# A minibinder against a Psychrosphaera DUF4124 domain-containing protein

The starting design was a 65-residue minibinder that set one strand and one helix against a DUF4124 domain-containing protein from Psychrosphaera.

Target sequence: MKAVRQILIVGLMIFVNGEVMATDGEIFKCVENGIAKFSAYPCKDPSKQQEYDITRSESMSSYLERQQKKLQEKLDERQARAEQYIDGYPGMPDNIRTAILDCKVVRGMTRKQVYMSWNVMPESSRKQVSVANSLTYFTYKKAPVCMNEKFRYADLTFDNRTNLLVGWNIQY

Starting binder: MKKFRAIRVYKPKDGGEPLVIEAEAELPPRKIMILRKLLNMLPEYFKKRGYVLVSKIEIEEPVKQ

Modelled complex:
Amino acid sequence: MKAVRQILIVGLMIFVNGEVMATDGEIFKCVENGIAKFSAYPCKDPSKQQEYDITRSESMSSYLERQQKKLQEKLDERQARAEQYIDGYPGMPDNIRTAILDCKVVRGMTRKQVYMSWNVMPESSRKQVSVANSLTYFTYKKAPVCMNEKFRYADLTFDNRTNLLVGWNIQY
Amino acid sequence: MKKFRAIRVYKPKDGGEPLVIEAEAELPPRKIMILRKLLNMLPEYFKKRGYVLVSKIEIEEPVKQ
């Protein structure tokens, strides 16, 4: 249903092509021992049924509007922080600056620069030291909000001598 | 500007008619990202209402001209 054209940005249309079955409009509240339970059916014991407030369960459009506001705020805050950070370092290489603005990572970024791009902390880390390499792997299981596709996990590899990003493995 | 179309199909757990949600827009890529994220939040919303996401289709094309 479309009462939401201003909610989801100009030019957006969402169609529900099929019946939206009574997921919002016919909810019954049953209170048992001070615990409220909600059902699409009347309570089996009518004495436990309570009047449900007409502002009850959230509609799809209201839910999406609220989620959009929260999402937009997070994206705007991240963008502003990234721009402020970049403005403070005019000598930053162009590819790194672009990566930070675009929510990407590229070789040569520091840990702080990766954080300025993705705004998430890794879940764990692991060091690997061999004759040829001294590396630290950081595992991310929470994808950045600014990323188009949510990854299942990402491993970022840093060189311990330079503390710079040298590679990654992202699984979607 | 890109053309974006998405179809999400939900099946009720109790065996009723499927719910089909279709989104269609011509938007800048950033706004399409936001729309996609919103659509991907709906599975939790509908799960609480007895529906399971069973199909999702997306098409994203550049606008010619």

On the binder's second strand, V20, E22 and E24 paired backbone to backbone with target N17, F15 and M13. Its first helix lay along the target's helical face from M60 to L75. All structures and binding effects here were computed, not measured, and may be mistaken. Each mutant was compared with the best design so far, called the template.

## 1. Positions 34 and 38

The swaps were I to S at position 34 and L to F at position 38, both in the helix. I34 had touched target L71 and L75, and L38 target Q67 and Q68. Predicted binding was greatly reduced, and no reliable complex emerged. Lost hydrophobic surface or crowding by the ring could have been responsible.

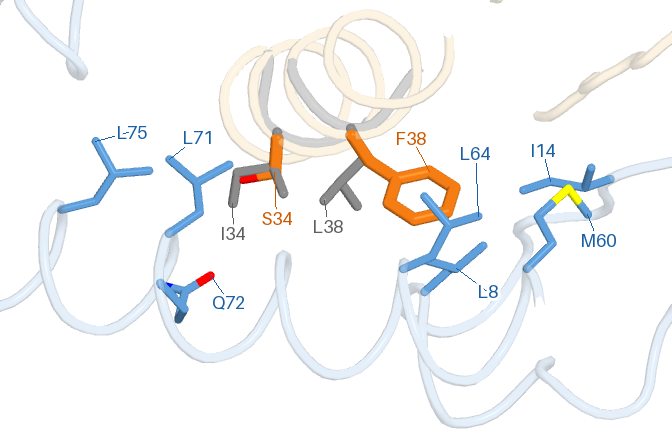
The swaps to S34 and F38 near target L64, L71 and L75, with old side chains gray, new ones orange and target residues blue. In every panel, a dashed line is a polar contact in that particular model; the text counts only contacts that most of the models share.

## 2. Positions 20 and 45

This mutant combined V to T at position 20 with Y to P at position 45. V20 had paired with target N17, while Y45 rested against target S59, M60 and Y63 and hydrogen-bonded to the backbone of E58 and M60. The predicted effect was strongly negative, leaving the binder's placement uncertain. Proline removes the ring and probably also distorted the helix.

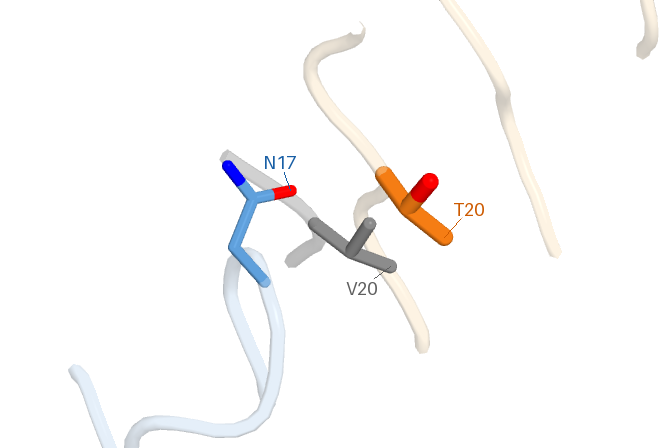
V to T at position 20, beside target N17.

## 3. Positions 45 and 51

Y to S at position 45 accompanied Y to I at position 51. Y45 had covered the target patch around M60, whereas Y51, on the third strand, had no lasting contact. Predicted affinity decreased sharply, with no dependable binding mode. Serine keeps a hydroxyl but was probably too short to replace Y45.

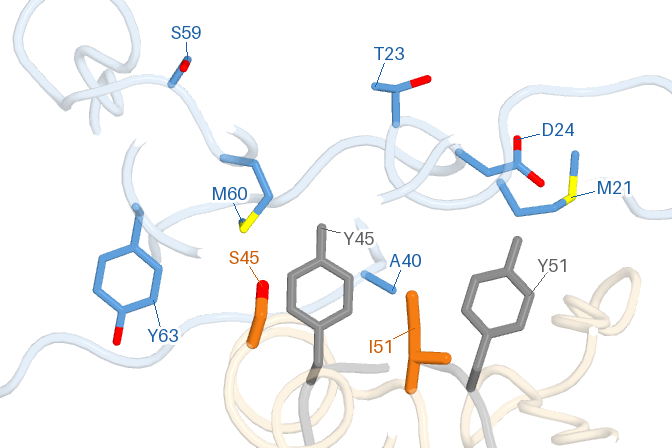
The swaps to S45 and I51, with target residues including S59, M60 and Y63.

## 4. Position 37

The only swap was K to H at position 37, where the helical lysine had touched target L71 and hydrogen-bonded to the backbone of V145 and M147. Predicted binding was improved, and this mutant became the template.

H37 kept the L71 contact without those hydrogen bonds. The binder shifted, so that I34 traded target L75 for Q68 and M41 settled against target Y63. The compact ring may have let the helix seat more comfortably.

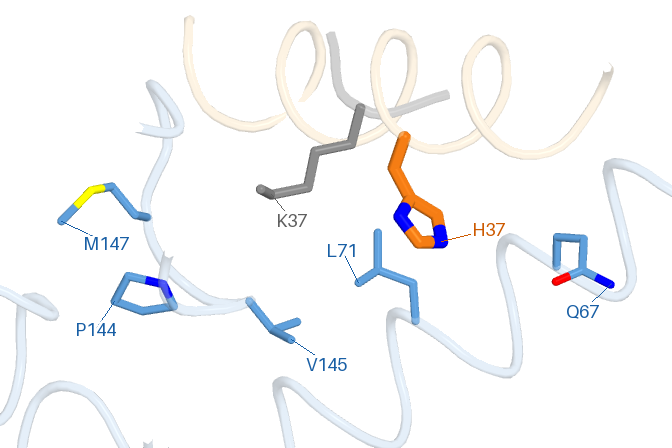
K to H at position 37, near target L71, V145 and M147.

## 5. Positions 23 and 46

A to D at position 23 was paired with F to I at position 46. Strand residue A23 had touched target L12, and helix residue F46 target M60. The mutant was predicted to bind far worse and could not be placed reliably. A charge beside L12 or the loss of the ring against M60 may have disrupted hydrophobic packing.

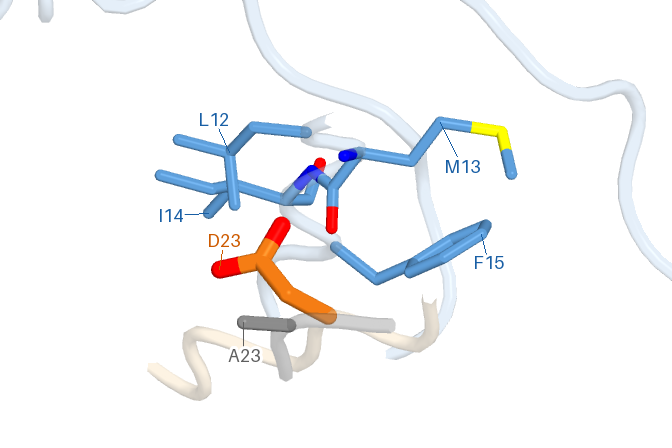
A to D at position 23, alongside target L12 to F15.

## 6. Positions 21 and 45

The swaps were I to R at position 21 and Y to K at position 45. I21 had grazed target I14, F15 and V16, and Y45 had lain against target S59, M60 and Y63. The pair was predicted to destabilize the complex severely, and no clear arrangement remained. Both swaps brought charge toward largely nonpolar surfaces, a likely mismatch.

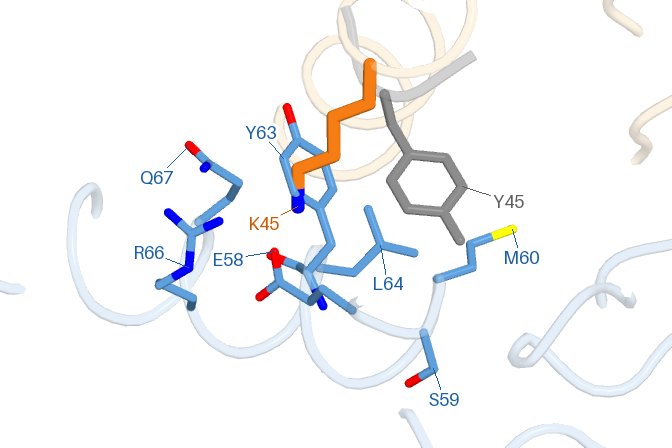
Y to K at position 45, near target E58, M60 and Y63.

## 7. Positions 33 and 37

In the helix, M to A at position 33 joined H to F at position 37. M33 had contacted target L75 and N148, and H37 target L71. Predicted affinity decreased.

In the shifted complex, A33 kept only N148. F37 reached Q67 as well as L71, but binder I34 lost L71. Thinner coverage of the target's leucines may have outweighed the added contact.

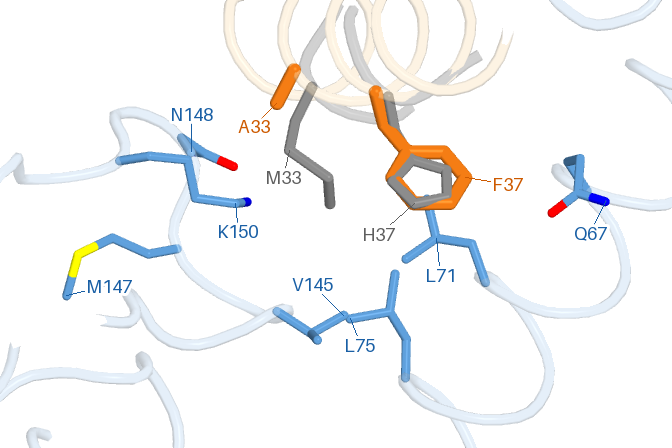
The swaps to A33 and F37, among target Q67, L71, L75 and N148.

## 8. Positions 2 and 45

This mutant carried K to R at position 2 and Y to F at position 45. K2, on the first strand, had no regular partner, while Y45 hydrogen-bonded to the target backbone at E58 and M60. Predicted binding was reduced.

The binder moved, and R2 stayed out of steady contact. F45 still met target S59, M60 and Y63 but lacked the hydrogen bonds, making the missing hydroxyl the likelier cause.

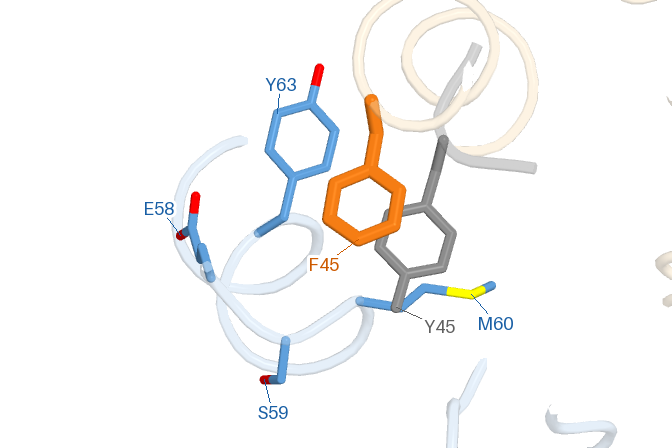
Y to F at position 45, beside target E58, S59, M60 and Y63.

## 9. Position 49

R to W at position 49 replaced a helical arginine that hydrogen-bonded to target S57 and the backbone of E58. Predicted binding was essentially unchanged, so the template was kept. After a shift, W49 lay against target Y52 and binder L27 against target F15. This packing may have offset the lost polar contacts.

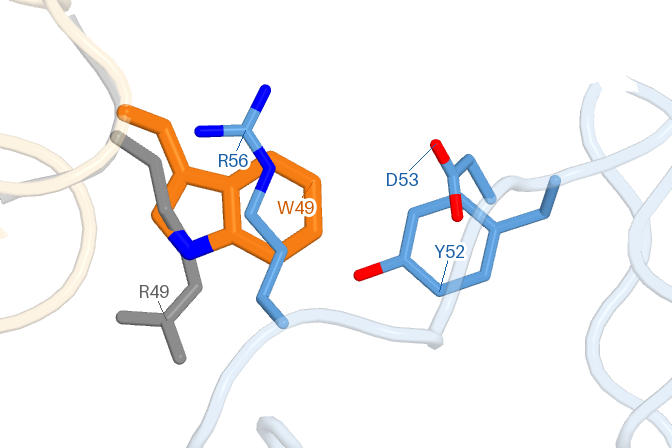
R to W at position 49, near target Y52, D53 and R56.

## 10. Positions 22 and 46

E to L at position 22 came with F to L at position 46. E22 had paired with the backbone of target F15, and F46 had touched target M60. Predicted affinity decreased steeply, and the model gave no trustworthy complex. Leucine can make the same backbone bonds as glutamate, which cast suspicion on the loss of F46, though neither swap was tested alone.

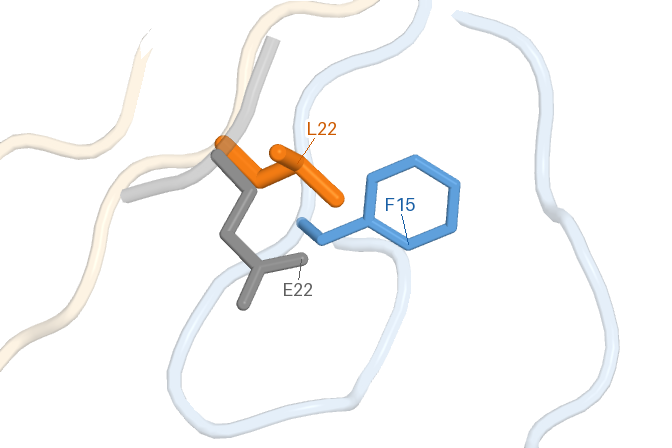
E to L at position 22, beside target F15.

## 11. Positions 19 and 45

The swaps were L to A at position 19 and Y to R at position 45. Strand residue L19 had contacted target V16, and Y45 the target patch around M60. The predicted effect was strongly negative, with no well-defined placement. Arginine can donate hydrogen bonds but perhaps fitted the patch poorly, and alanine offered V16 less surface.

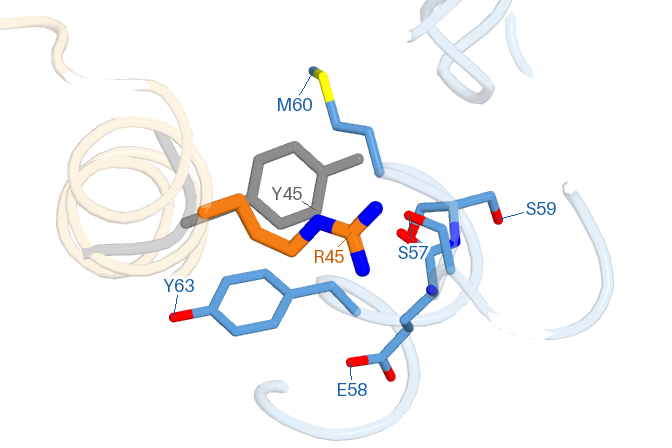
Y to R at position 45, near target E58, M60 and Y63.

## 12. Positions 19 and 20

L to I at position 19 accompanied V to I at position 20. L19 had touched target V16, and V20 had hydrogen-bonded through its backbone to target N17. The mutant was predicted to bind better and became the template.

The binder shifted, and neither isoleucine held a steady target contact. Isoleucine generally suits strands, but the contacts did not explain the gain.

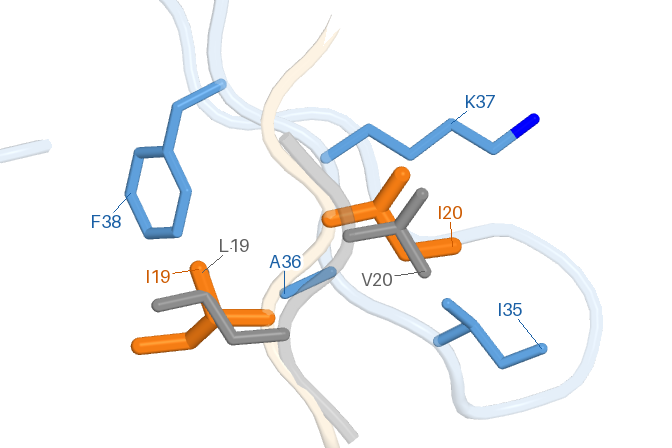
The swaps to I19 and I20, with target I35, A36, K37 and F38.

## 13. Positions 31 and 33

The helix received K to E at position 31 and M to F at position 33. K31 had no persistent contact in the template, while M33 touched target L75 and N148. Predicted binding was greatly reduced.

F33 added target L71 and M147, but the binder moved. Its R30 lost a hydrogen bond to the backbone of target C146, and its L35 left target F15. The rigid ring or the charge reversal may have displaced the helix.

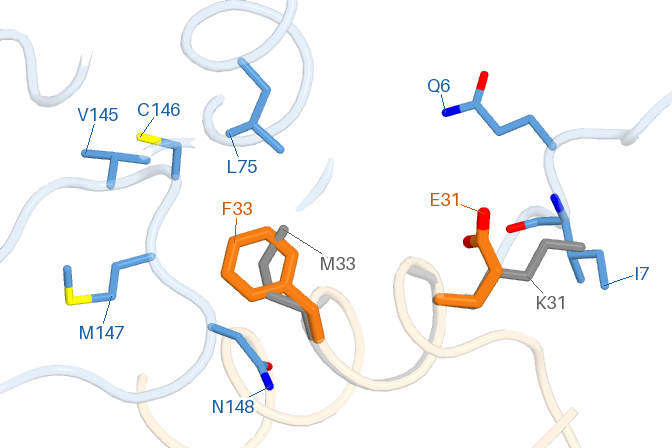
The swaps to E31 and F33, with target L75, C146, M147 and N148.

## 14. Positions 24 and 41

E to Q at position 24 was combined with M to R at position 41. E24 had no steady contact in the template, while M41 lay against target Y63 and Q67 and hydrogen-bonded through its backbone to Y63. Predicted affinity increased, and both swaps entered the template.

R41 preserved the methionine's contacts. The binder shifted and its strand paired again, with Q24, E22 and I20 bonding to target M13, F15 and N17. Binder P18 also bonded to N17, while L35 left F15. The restored pairing plausibly helped, although neither swap could be credited alone.

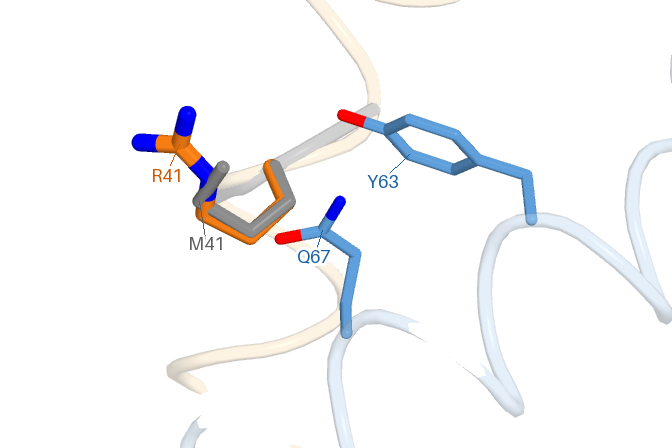
M to R at position 41, beside target Y63 and Q67.

## 15. Positions 21 and 44

This mutant carried I to M at position 21 and E to Q at position 44. I21 had rested on target V16, and helix residue E44 had brushed target Y63. The predicted effect was about neutral, and the template stayed. In a shifted complex, M21 also reached target M60 and Q44 remained peripheral, suggesting that both sites tolerated similar side chains.

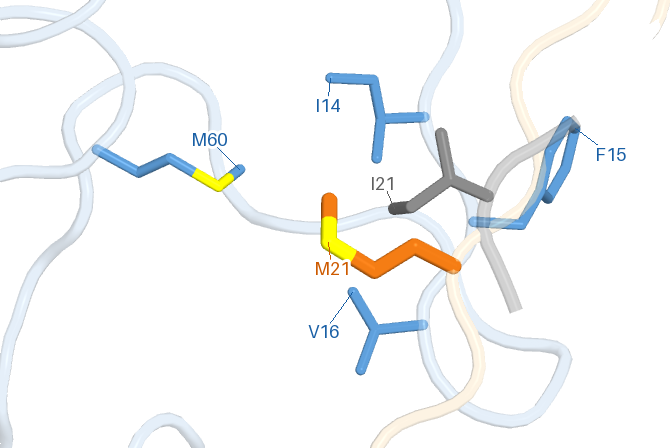
I to M at position 21, near target V16 and M60.

## 16. Positions 41 and 45

R to M at position 41 was paired with Y to F at position 45. R41 had contacted target Y63 and Q67, and Y45 had bonded to the target backbone at E58 and M60. The mutant was predicted to bind much worse.

Both new residues kept the packing, but F45 lacked the hydrogen bonds, the binder shifted, and its M33 lost target K150. The drop exceeded that of mutant 8, hinting that R41 contributed too, although the templates differed.

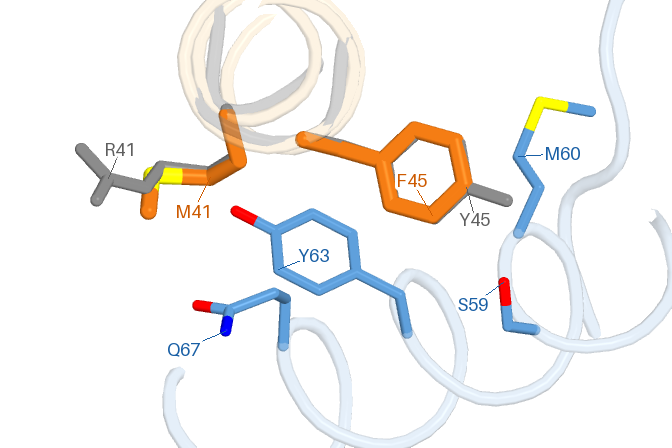
The swaps to M41 and F45, near target S59, M60, Y63 and Q67.

## 17. Positions 22 and 38

The swaps were E to M at position 22 and L to P at position 38. E22 had paired with target F15, and L38 had nestled among target L64, Q67 and Q68. The pair was predicted to destabilize the complex greatly, and no credible binding mode remained. A mid-helix proline probably disturbed the main contact surface.

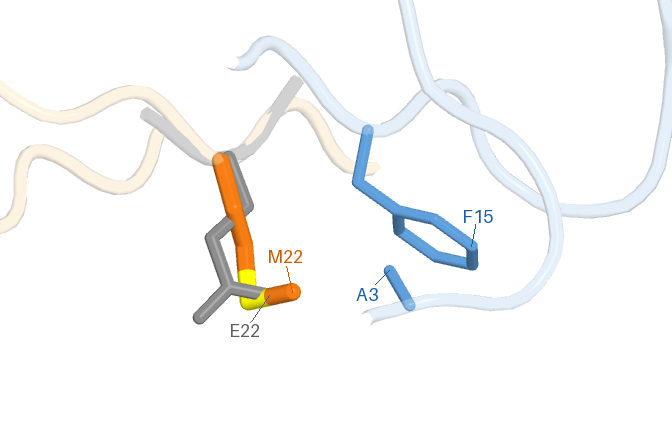
E to M at position 22, with target A3 and F15.

## The final design and what the predictions favored

Mutant 14 was the best design, carrying I19, I20, Q24, H37 and R41. It was predicted to bind far better than the start, with a confidently modelled interface.

Final binder: MKKFRAIRVYKPKDGGEPIIIEAQAELPPRKIMILRHLLNRLPEYFKKRGYVLVSKIEIEEPVKQ

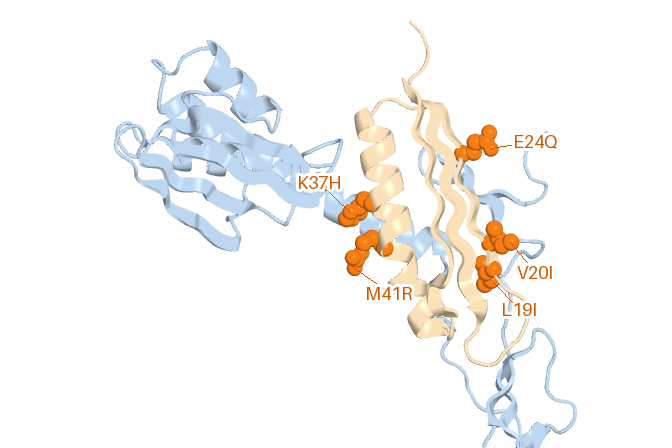
The final complex, with the target pale blue, the binder pale orange and side chains that differ from the start as orange spheres.

The predictions favored a binder strand whose backbone at positions 20, 22 and 24 paired with target N17, F15 and M13. They also favored a helix presenting hydrophobic M33, I34, L38, L42 and F46 to the target face from M60 to L75. Histidine was preferred over lysine at position 37, and arginine suited position 41. Position 45 appeared to need tyrosine, with its ring against target M60 and Y63 and its hydroxyl reaching the target backbone.

The swaps to avoid, all inferred from paired changes, were replacements of Y45 or F46, prolines in the helix, charges at positions 21 and 23, small residues at 33 or 34, and phenylalanine at 33 or 38.